# What Does an HU Family DNA-Binding Protein Want from a Minibinder?

The target is an HU family DNA-binding protein from a Gammaproteobacteria bacterium.

Target sequence: MQKRDLVEHVRHEAGLTRKEAKSAVDAVLSGITQALTDGDSVVLTGFGSLSARHRAAYTARHPRTGEPVAVPARKHVVFKAGKLLNESVNG

Starting minibinder sequence: MSESIANLLNALTMLAAAFVRSALKEKDDKEAARKLRKAELILDSAIDQTKRNIKKSSGEDRREAKEFLATLESFRKSTKKLRKKYES

Predicted starting complex, target first:
Amino acid sequence: MQKRDLVEHVRHEAGLTRKEAKSAVDAVLSGITQALTDGDSVVLTGFGSLSARHRAAYTARHPRTGEPVAVPARKHVVFKAGKLLNESVNG
Amino acid sequence: MSESIANLLNALTMLAAAFVRSALKEKDDKEAARKLRKAELILDSAIDQTKRNIKKSSGEDRREAKEFLATLESFRKSTKKLRKKYES
């Protein structure tokens, strides 16, 4: 399923125009992105939650030379599926 | 509150309203109730996000967010009442 297929699903299920459905999907995605960028989490009731986890900086070794390489701290996004979503997937 | 968070909340509210309108057109009471339940879940997400925004806000922004929260909670309550009629 691609983004355009999600927009069509929203159009059909909510009785929106294609433009309205696209605008709504875009606004949801950008709002989630901004919240995570700001260090917030997003809870989608009945679906799951999204948050950013921190990976601490560490020292690795260069694969060719063996010399120390500093790897900076990074964030990565984690999705945690809610109970209802997990139940729906299992029938 | 950032403009992207405001856009998210407006999009969620509009989607919930669309599901309510769609439910009112349904001939099958079970399908109408299903759409109203979807609207309730969407409103619950918007309410949660607004409550988080209130905790981070002060002054006029907090006052405005509390007014918006009251509107969302009223809409949520009305949506539940309507769904219960279809399920009775």
């Amino acid at each position: 399923m691609q983004k355009r297929d999600l927009v069509e699903h929203v159009r059909h299920e909510a009785g929106l125009t294609r433009k309205e459905a696209k605008s709504a999907v875009d606004a949801v995605l950008s709002g989630i992105t901004q919240a995570l960028t700001d260090g917030d989490s997003v809870v989608l009731t009945g679906f799951g939650s999204l948050s950013a986890r921190h990976r601490a900086a560490y020292t690795a070794r260069h694969p060719r030379t063996g010399e120390p390489v500093a790897v900076p701290a990074r964030k990565h996004v984690v999705f945690k599926a809610g109970k209802l979503l997990n139940e729906s997937v299992n029938g | 509150m950032s403009e992207s968070i405001a856009n998210l909340l407006n999009a969620l509210t509009m989607l919930a309203a669309a599901f309510v309108r769609s439910a009112l057109k349904e001939k099958d009471d079970k399908e109408a109730a299903r759409k109203l339940r979807k609207a309730e879940l969407i409103l619950d997400s918007a309410i949660d996000q607004t409550k988080r925004n209130i905790k981070k806000s002060s002054g006029e922004d907090r006052r405005e967010a509390k007014e918006f929260l009251a509107t969302l909670e009223s809409f949520r309550k009305s949506t539940k009442k309507l769904r219960k009629k279809y399920e009775s």

The structures and the binding effects below are all computed by a model, not measured, so whether any of these designs really binds is unknown.

## 1. S2P with R52H

The starting design is the first parent. What happens when the binder's Ser2, in a loop, becomes proline and Arg52, in helix 2, becomes histidine?

The pair is predicted to be harmless, with binding about level, and the parent stays. Arg52 hydrogen-bonds to the target's Ser41, while His52 only grazes it. Residue 2 has slight contact either way, shifting from Asp38 to Asp40. Elsewhere, Ser4 gains a hydrogen bond to Asp38, Ile5 meets Asp40 and Leu8 meets Ile32. These gains may offset the lost bond.

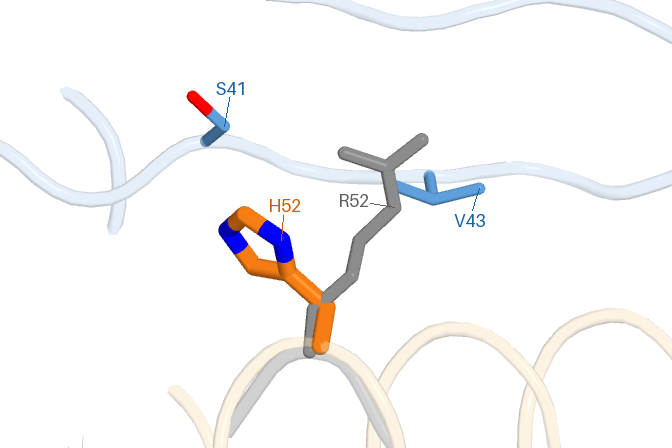
R52H, with the old binder laid onto the new pose: old side chain gray, new one orange, the target's Ser41 and Val43 blue. Each close-up shows one of several predicted models, with close polar atoms joined by dashes; the description keeps to bonds found in a majority of the models.

## 2. L41E

Leu41 lies in the binder's helix 2. How does the parent respond when it becomes glutamate?

This swap is predicted to be harmful, so the parent is kept. Leu41 rests against the target's Thr45. The model gives no reliable placement for Glu41, so its new contacts are unknown. A likely reason is that a charged side chain replaces a nonpolar one at a contact point.

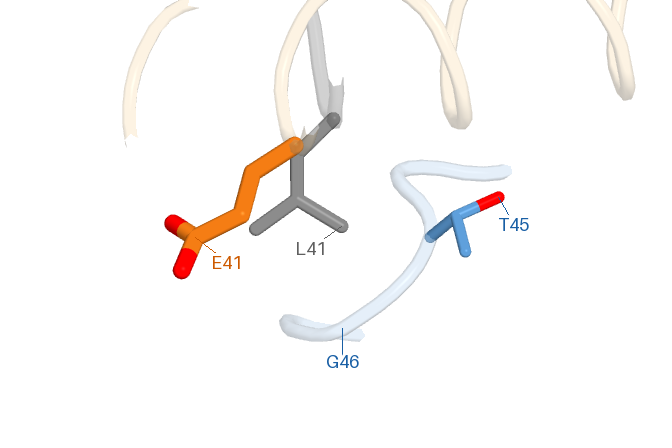
L41E beside the target's Thr45 and Gly46.

## 3. L8W with F19W

Two helix 1 residues, Leu8 and Phe19, both become tryptophan. Does the extra bulk pay off?

The double mutant is predicted to bind more weakly, and the parent is unchanged. In the parent, Leu8 touches the target's Val28, and Phe19 covers Glu13 and Ala14. Neither tryptophan is placed with confidence. Tryptophan's size may be a problem at one site or both, but the swaps are not separated here.

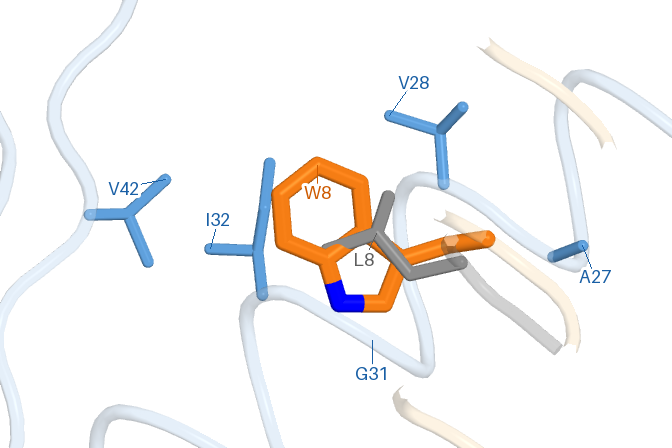
L8W near the target's Ala27, Val28, Gly31, Ile32 and Val42.

## 4. L8F with R52L

Now Leu8 becomes phenylalanine, while Arg52 in helix 2 becomes leucine. Is this pair better or worse than the parent?

Neither: it is predicted to bind about as tightly, and the parent remains. Phe8 keeps Val28 and adds Gly31, Ile32, Val42 and Leu44, as a larger nonpolar side chain can. Leu52 loses the hydrogen bond to Ser41 and only brushes Val43. Ser4 gains a hydrogen bond to Asp38, Asp44 gains one to Thr45 through its own backbone, and Ser45 touches Thr45. The longer contact list brings no predicted gain, perhaps because of the lost polar bond.

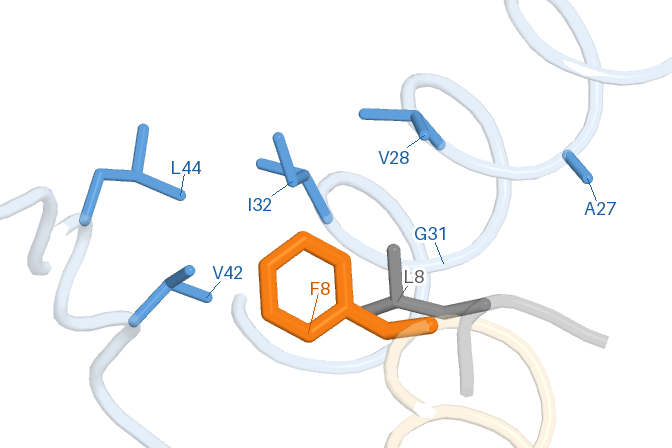
L8F with the target's Ala27, Val28, Gly31, Ile32, Val42 and Leu44.

## 5. A18S

Ala18, in helix 1, becomes serine, a change of one hydroxyl group. Does so small an edit matter?

It does, by this prediction: the mutant binds more weakly, and the parent holds. Ala18 sits against the target's Ala14 and Leu16, both nonpolar. Ser18 has no dependable pose, but placing a polar group beside those residues is a plausible cost.

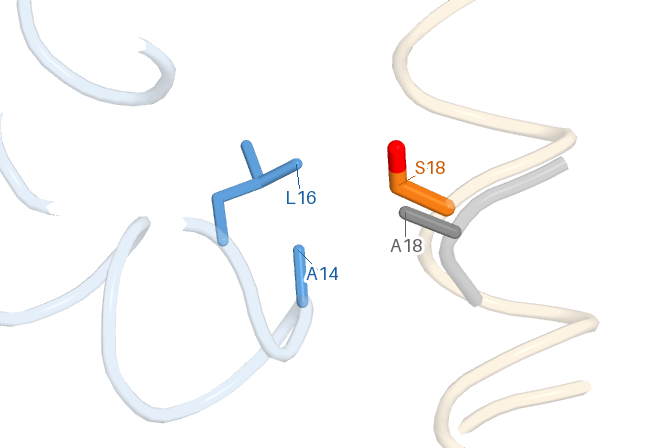
A18S facing the target's Ala14 and Leu16.

## 6. S45F

What if Ser45, in helix 2, gives way to phenylalanine?

The swap is predicted to be harmful, and the parent carries on. Ser45 touches the target's Leu44, and its side chain hydrogen-bonds to the backbone of Thr45. Phenylalanine's side chain cannot form that bond, which may explain part of the loss. Where Phe45 settles is uncertain.

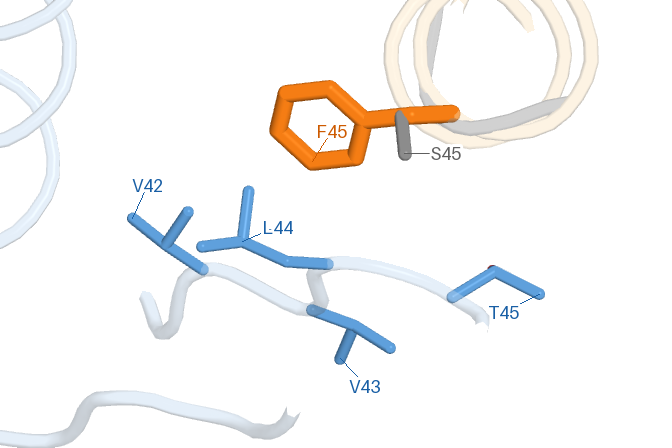
S45F near the target's Val42, Val43, Leu44 and Thr45.

## 7. L8D with L12V

Leu8 becomes aspartate and Leu12, one turn further along helix 1, becomes valine. What is the effect?

Predicted binding is weaker, so the parent does not change. Leu8 touches Val28, whereas Leu12 has no steady contact with the target. Neither new residue is confidently posed. A negative charge is a poor match for nonpolar Val28, which makes L8D the natural suspect, though the pair does not prove it.

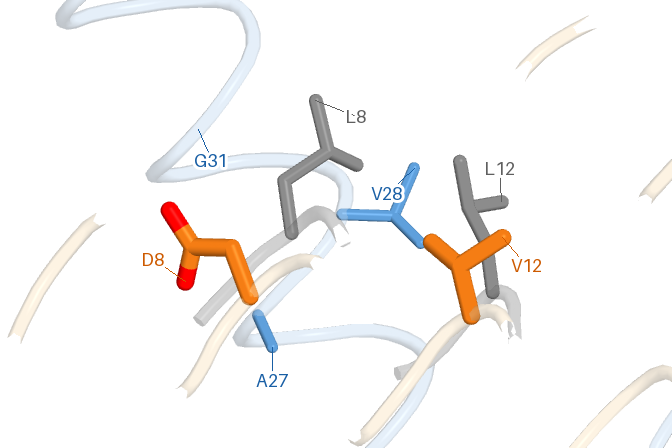
L8D and L12V, laid onto the earlier design's pose, with the target's Ala27, Val28 and Gly31.

## 8. K38T

Lys38, in helix 2, becomes threonine, removing a positive charge. Does the parent miss it?

No: the swap is predicted to be helpful, and this mutant becomes the new parent. Lys38 makes only slight contact with the target's Glu13, and Thr38 makes no steady contact. Meanwhile, the side chain of Ser22 gains a hydrogen bond to Glu13's backbone. That new bond may contribute, but the contacts do not show how residue 38 brings it about.

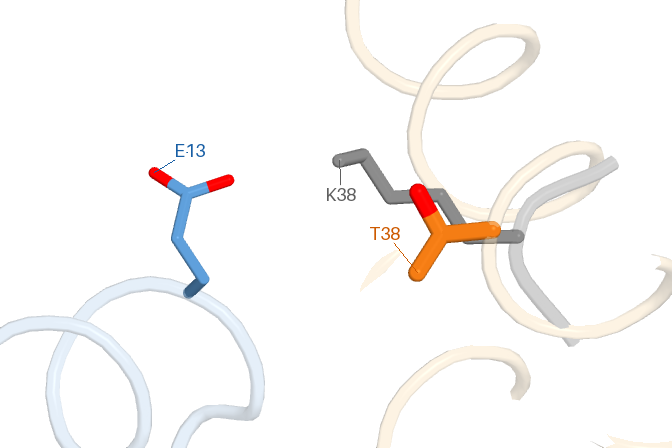
K38T near the target's Glu13.

## 9. L15M

With K38T in the parent, Leu15 in helix 1 becomes methionine. Are two nonpolar side chains of similar size interchangeable here?

Apparently not; the mutant is predicted to bind more weakly, and the K38T parent stays. Leu15 rests on the target's Ala24. Met15's position is not resolved with confidence, so the contacts do not explain the drop.

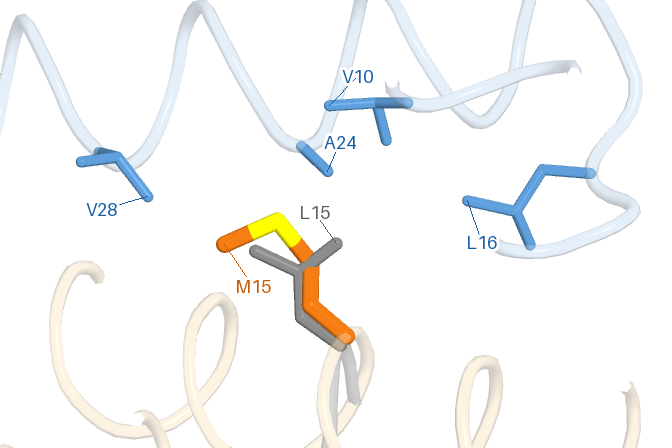
L15M with the target's Val10, Leu16, Ala24 and Val28.

## 10. L8P with F19I

Leu8 becomes proline and Phe19 becomes isoleucine, both in helix 1. How does the parent take it?

Badly: the pair is predicted to be very harmful and is dropped. Leu8 touches Val28 and Gly31, and Phe19 covers Glu13 and Ala14. The model settles on no clear pose for either replacement. Proline tends to disrupt helices, a likely contributor, but the share owed to F19I is unknown.

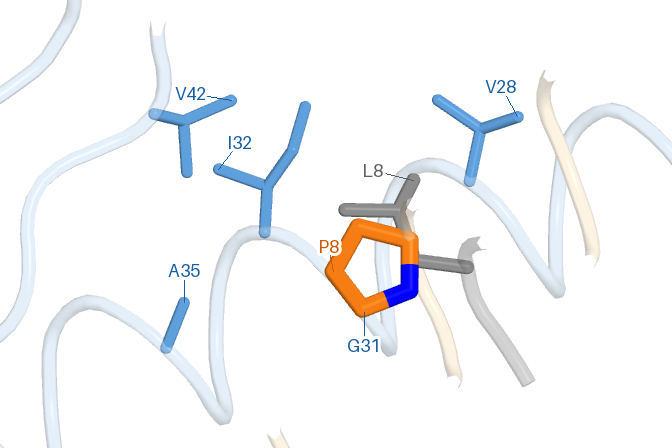
L8P near the target's Val28, Gly31, Ile32, Ala35 and Val42.

## 11. A18M

Ala18 returns, this time becoming methionine. Does a longer, nonpolar side chain suit the site?

The mutant is predicted to bind much more weakly, leaving the parent in place. Ala18 lies against Leu16 of the target, and Met18 has no trustworthy pose. Since Met18 is nonpolar, polarity cannot be the fault; its greater size may be.

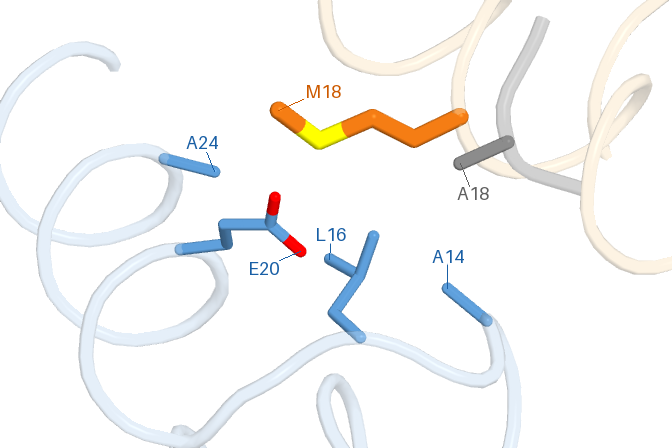
A18M with the target's Ala14, Leu16, Glu20 and Ala24.

## 12. R21I

Arg21, in helix 1, becomes isoleucine, trading charge for a nonpolar side chain. Better or worse?

Worse, by prediction, so the parent keeps Arg21. That arginine has only slight contact with the target's Leu16, and Ile21 is not placed reliably. So faint a contact does not account for the loss.

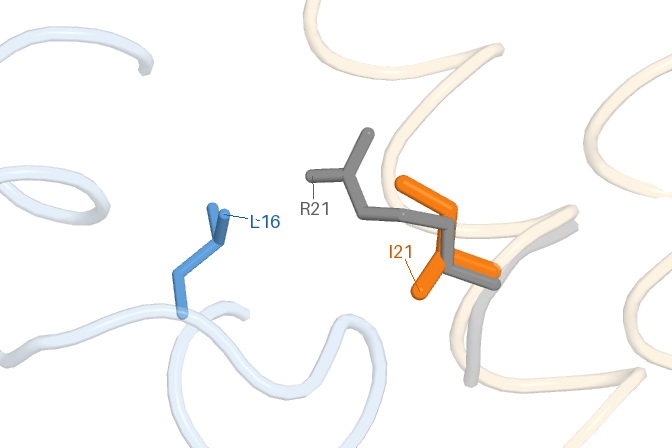
R21I beside the target's Leu16.

## 13. A11G with F19L

Ala11 becomes glycine and Phe19 becomes leucine, again both in helix 1. Can the parent spare these side-chain atoms?

The double mutant is predicted to be very harmful, and the parent stands. Ala11 grazes Ala24, Ala27 and Val28, while Phe19 covers Glu13 and Ala14. Neither new residue has a confident pose. Both swaps remove nonpolar bulk, a possible cause, but their effects cannot be split.

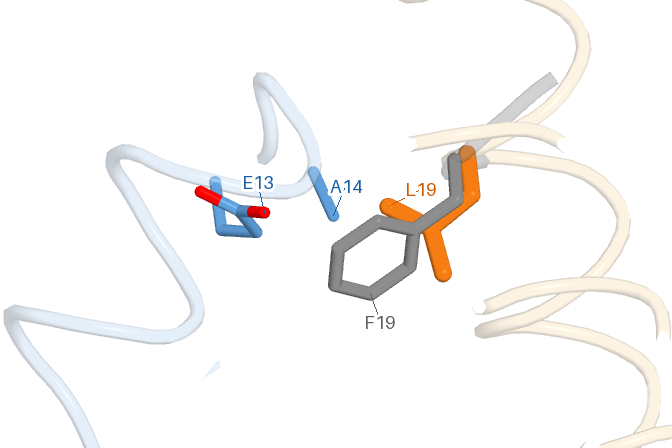
F19L with the target's Glu13 and Ala14.

## 14. L8M

Leu8 now becomes methionine, with nothing else altered. What does the unbranched side chain do?

It is predicted to be very helpful: the mutant binds much more tightly and becomes the new parent. Met8 keeps the same partners, Val28 and Gly31. The additions lie nearby, where Ile5 reaches Gln34, Ala11 rests on Ala24 and Leu12 meets Val28. Methionine's flexibility may let its neighbors settle closer.

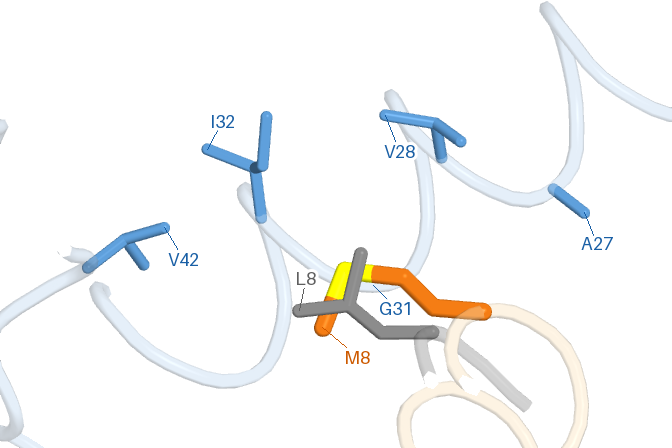
L8M with the target's Ala27, Val28, Gly31, Ile32 and Val42.

## 15. M14A with S45D

The parent now has K38T and L8M. Met14 in helix 1 becomes alanine, and Ser45 in helix 2 becomes aspartate. Where does that lead?

To much weaker predicted binding; the parent is retained. Ala14 loses Met14's contact with the target's Leu16, as expected of a shorter side chain. Asp45 keeps the hydrogen bond to Thr45's backbone, adds another to Thr45 and touches Leu44 and Thr45. Yet Ile5 loses Ala35, Asp44 loses Thr45 and Asp48 loses Val43. These losses may outweigh the gains, though neither swap can be blamed alone.

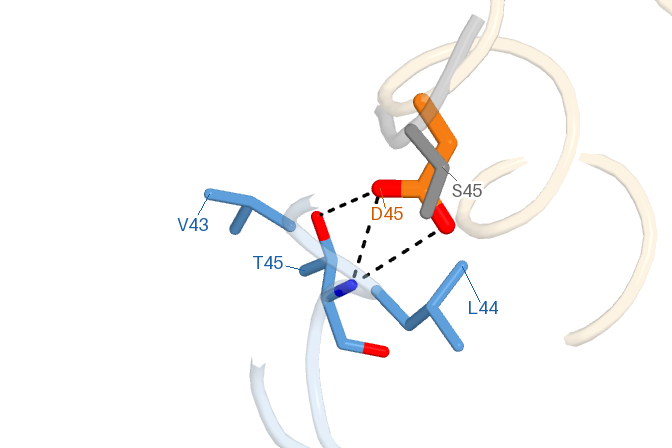
S45D with the target's Val43, Leu44 and Thr45.

## 16. S22N

Ser22, near the end of helix 1, becomes asparagine. Does one polar side chain stand in for another?

Yes, this swap is predicted to be harmless, though with no gain the parent is not replaced. Asn22 keeps the hydrogen bond to Glu13's backbone and the contact with Ala14. Lys35 loses its own hydrogen bond to Glu13's backbone, with little predicted effect.

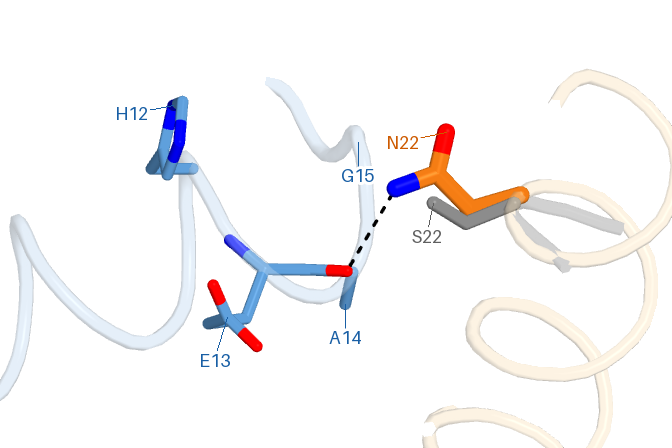
S22N with the target's His12, Glu13, Ala14 and Gly15.

## 17. S45N

Ser45 becomes asparagine, on its own and without a charge. Is that acceptable?

The prediction says harmful, and the parent keeps its serine. Asn45 retains the hydrogen bond to Thr45's backbone and touches Leu44 and Thr45, while Asp48 gains a hydrogen bond to Thr45. However, Ile5 loses Ala35, Asp44 loses Thr45 and Asp48 loses Val43. Asparagine's larger size may disturb these neighbors.

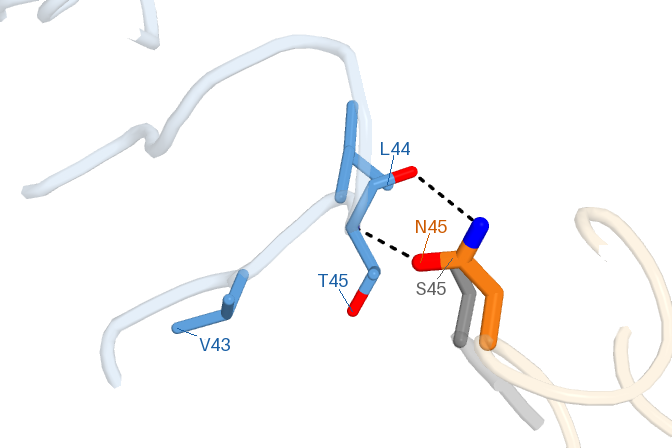
S45N with the target's Val43, Leu44 and Thr45.

## 18. I5L

Ile5, in helix 1, becomes leucine, an isomer with its branch in a different place. Does the parent notice?

It is predicted to bind more weakly this way, so Ile5 remains. Ile5 touches Gln34 and Ala35; Leu5 keeps Ala35 but exchanges Gln34 for Gly31. Asp48 also loses Val43. With size and polarity matched, the different shape is the likeliest reason.

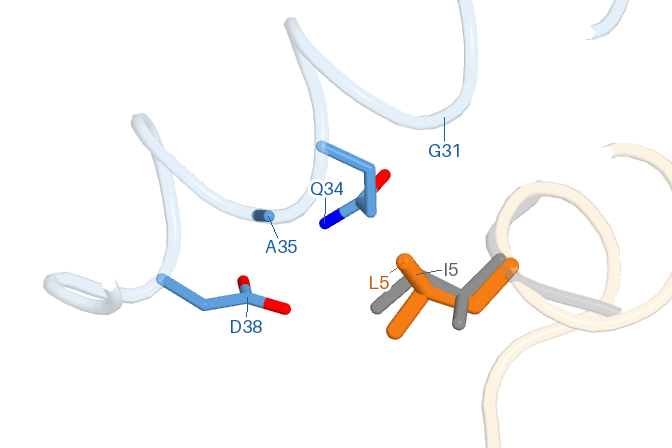
I5L with the target's Gly31, Gln34, Ala35 and Asp38.

## 19. L12F with T71K

Leu12 in helix 1 becomes phenylalanine, and Thr71 in helix 3 becomes lysine. What does the pair do?

Together they are predicted to be helpful, and the double mutant becomes the parent. Residue 12 touches Val28 before and after; residue 71 has no steady target contact either way. Phenylalanine's larger nonpolar surface may help at Val28, but the two swaps are never tested apart.

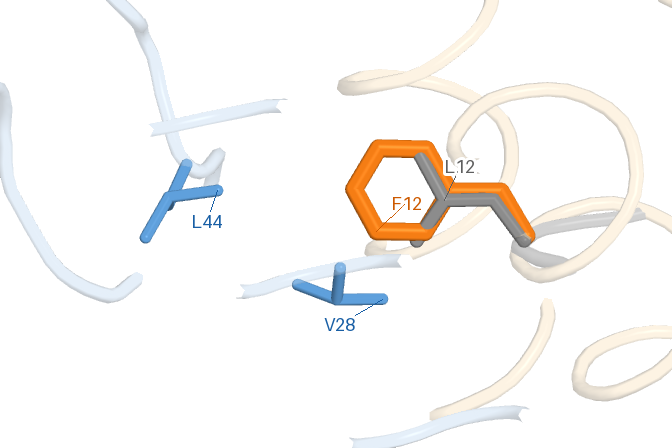
L12F with the target's Val28 and Leu44.

The best design overall is this last parent: the start plus L8M, L12F, K38T and T71K. It is predicted to bind far more tightly than the starting design.

Final sequence: MSESIANMLNAFTMLAAAFVRSALKEKDDKEAARKLRTAELILDSAIDQTKRNIKKSSGEDRREAKEFLAKLESFRKSTKKLRKKYES

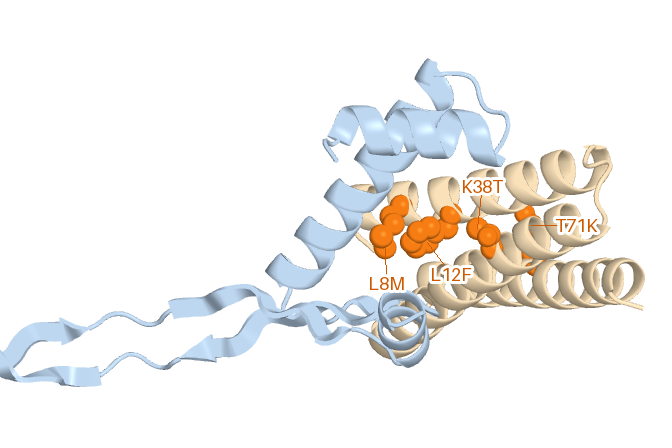
The whole final complex, target pale blue and binder pale orange, with side chains that differ from the start as orange spheres.

## What does this target want from a binder?

The predictions favor a nonpolar helix 1 against the target's helices. Position 8 prefers methionine; phenylalanine is tolerated alongside R52L. Position 5 favors isoleucine and position 15 leucine. Position 18 needs something small and nonpolar, since both serine and methionine weaken predicted binding. Phenylalanine at 12 looks promising, though it is tested only with T71K. Phe19 seems worth keeping, but every swap there comes with another.

In helix 2, position 41 favors leucine over glutamate. Position 45 favors serine: phenylalanine and asparagine both do worse, as does aspartate when paired with M14A. Polar side chains at 22 can hold Glu13's backbone.

Acidic Glu13 and Asp40 pair with basic residues in the final model: Arg34 with Glu13, Arg52 and Lys56 with Asp40. Still, positive charge is not always useful, as K38T shows, and position 52 tolerates change within two pairs.

What to avoid is charge or excess bulk at the nonpolar contacts, proline within helix 1, and the assumption that more contacts mean tighter predicted binding.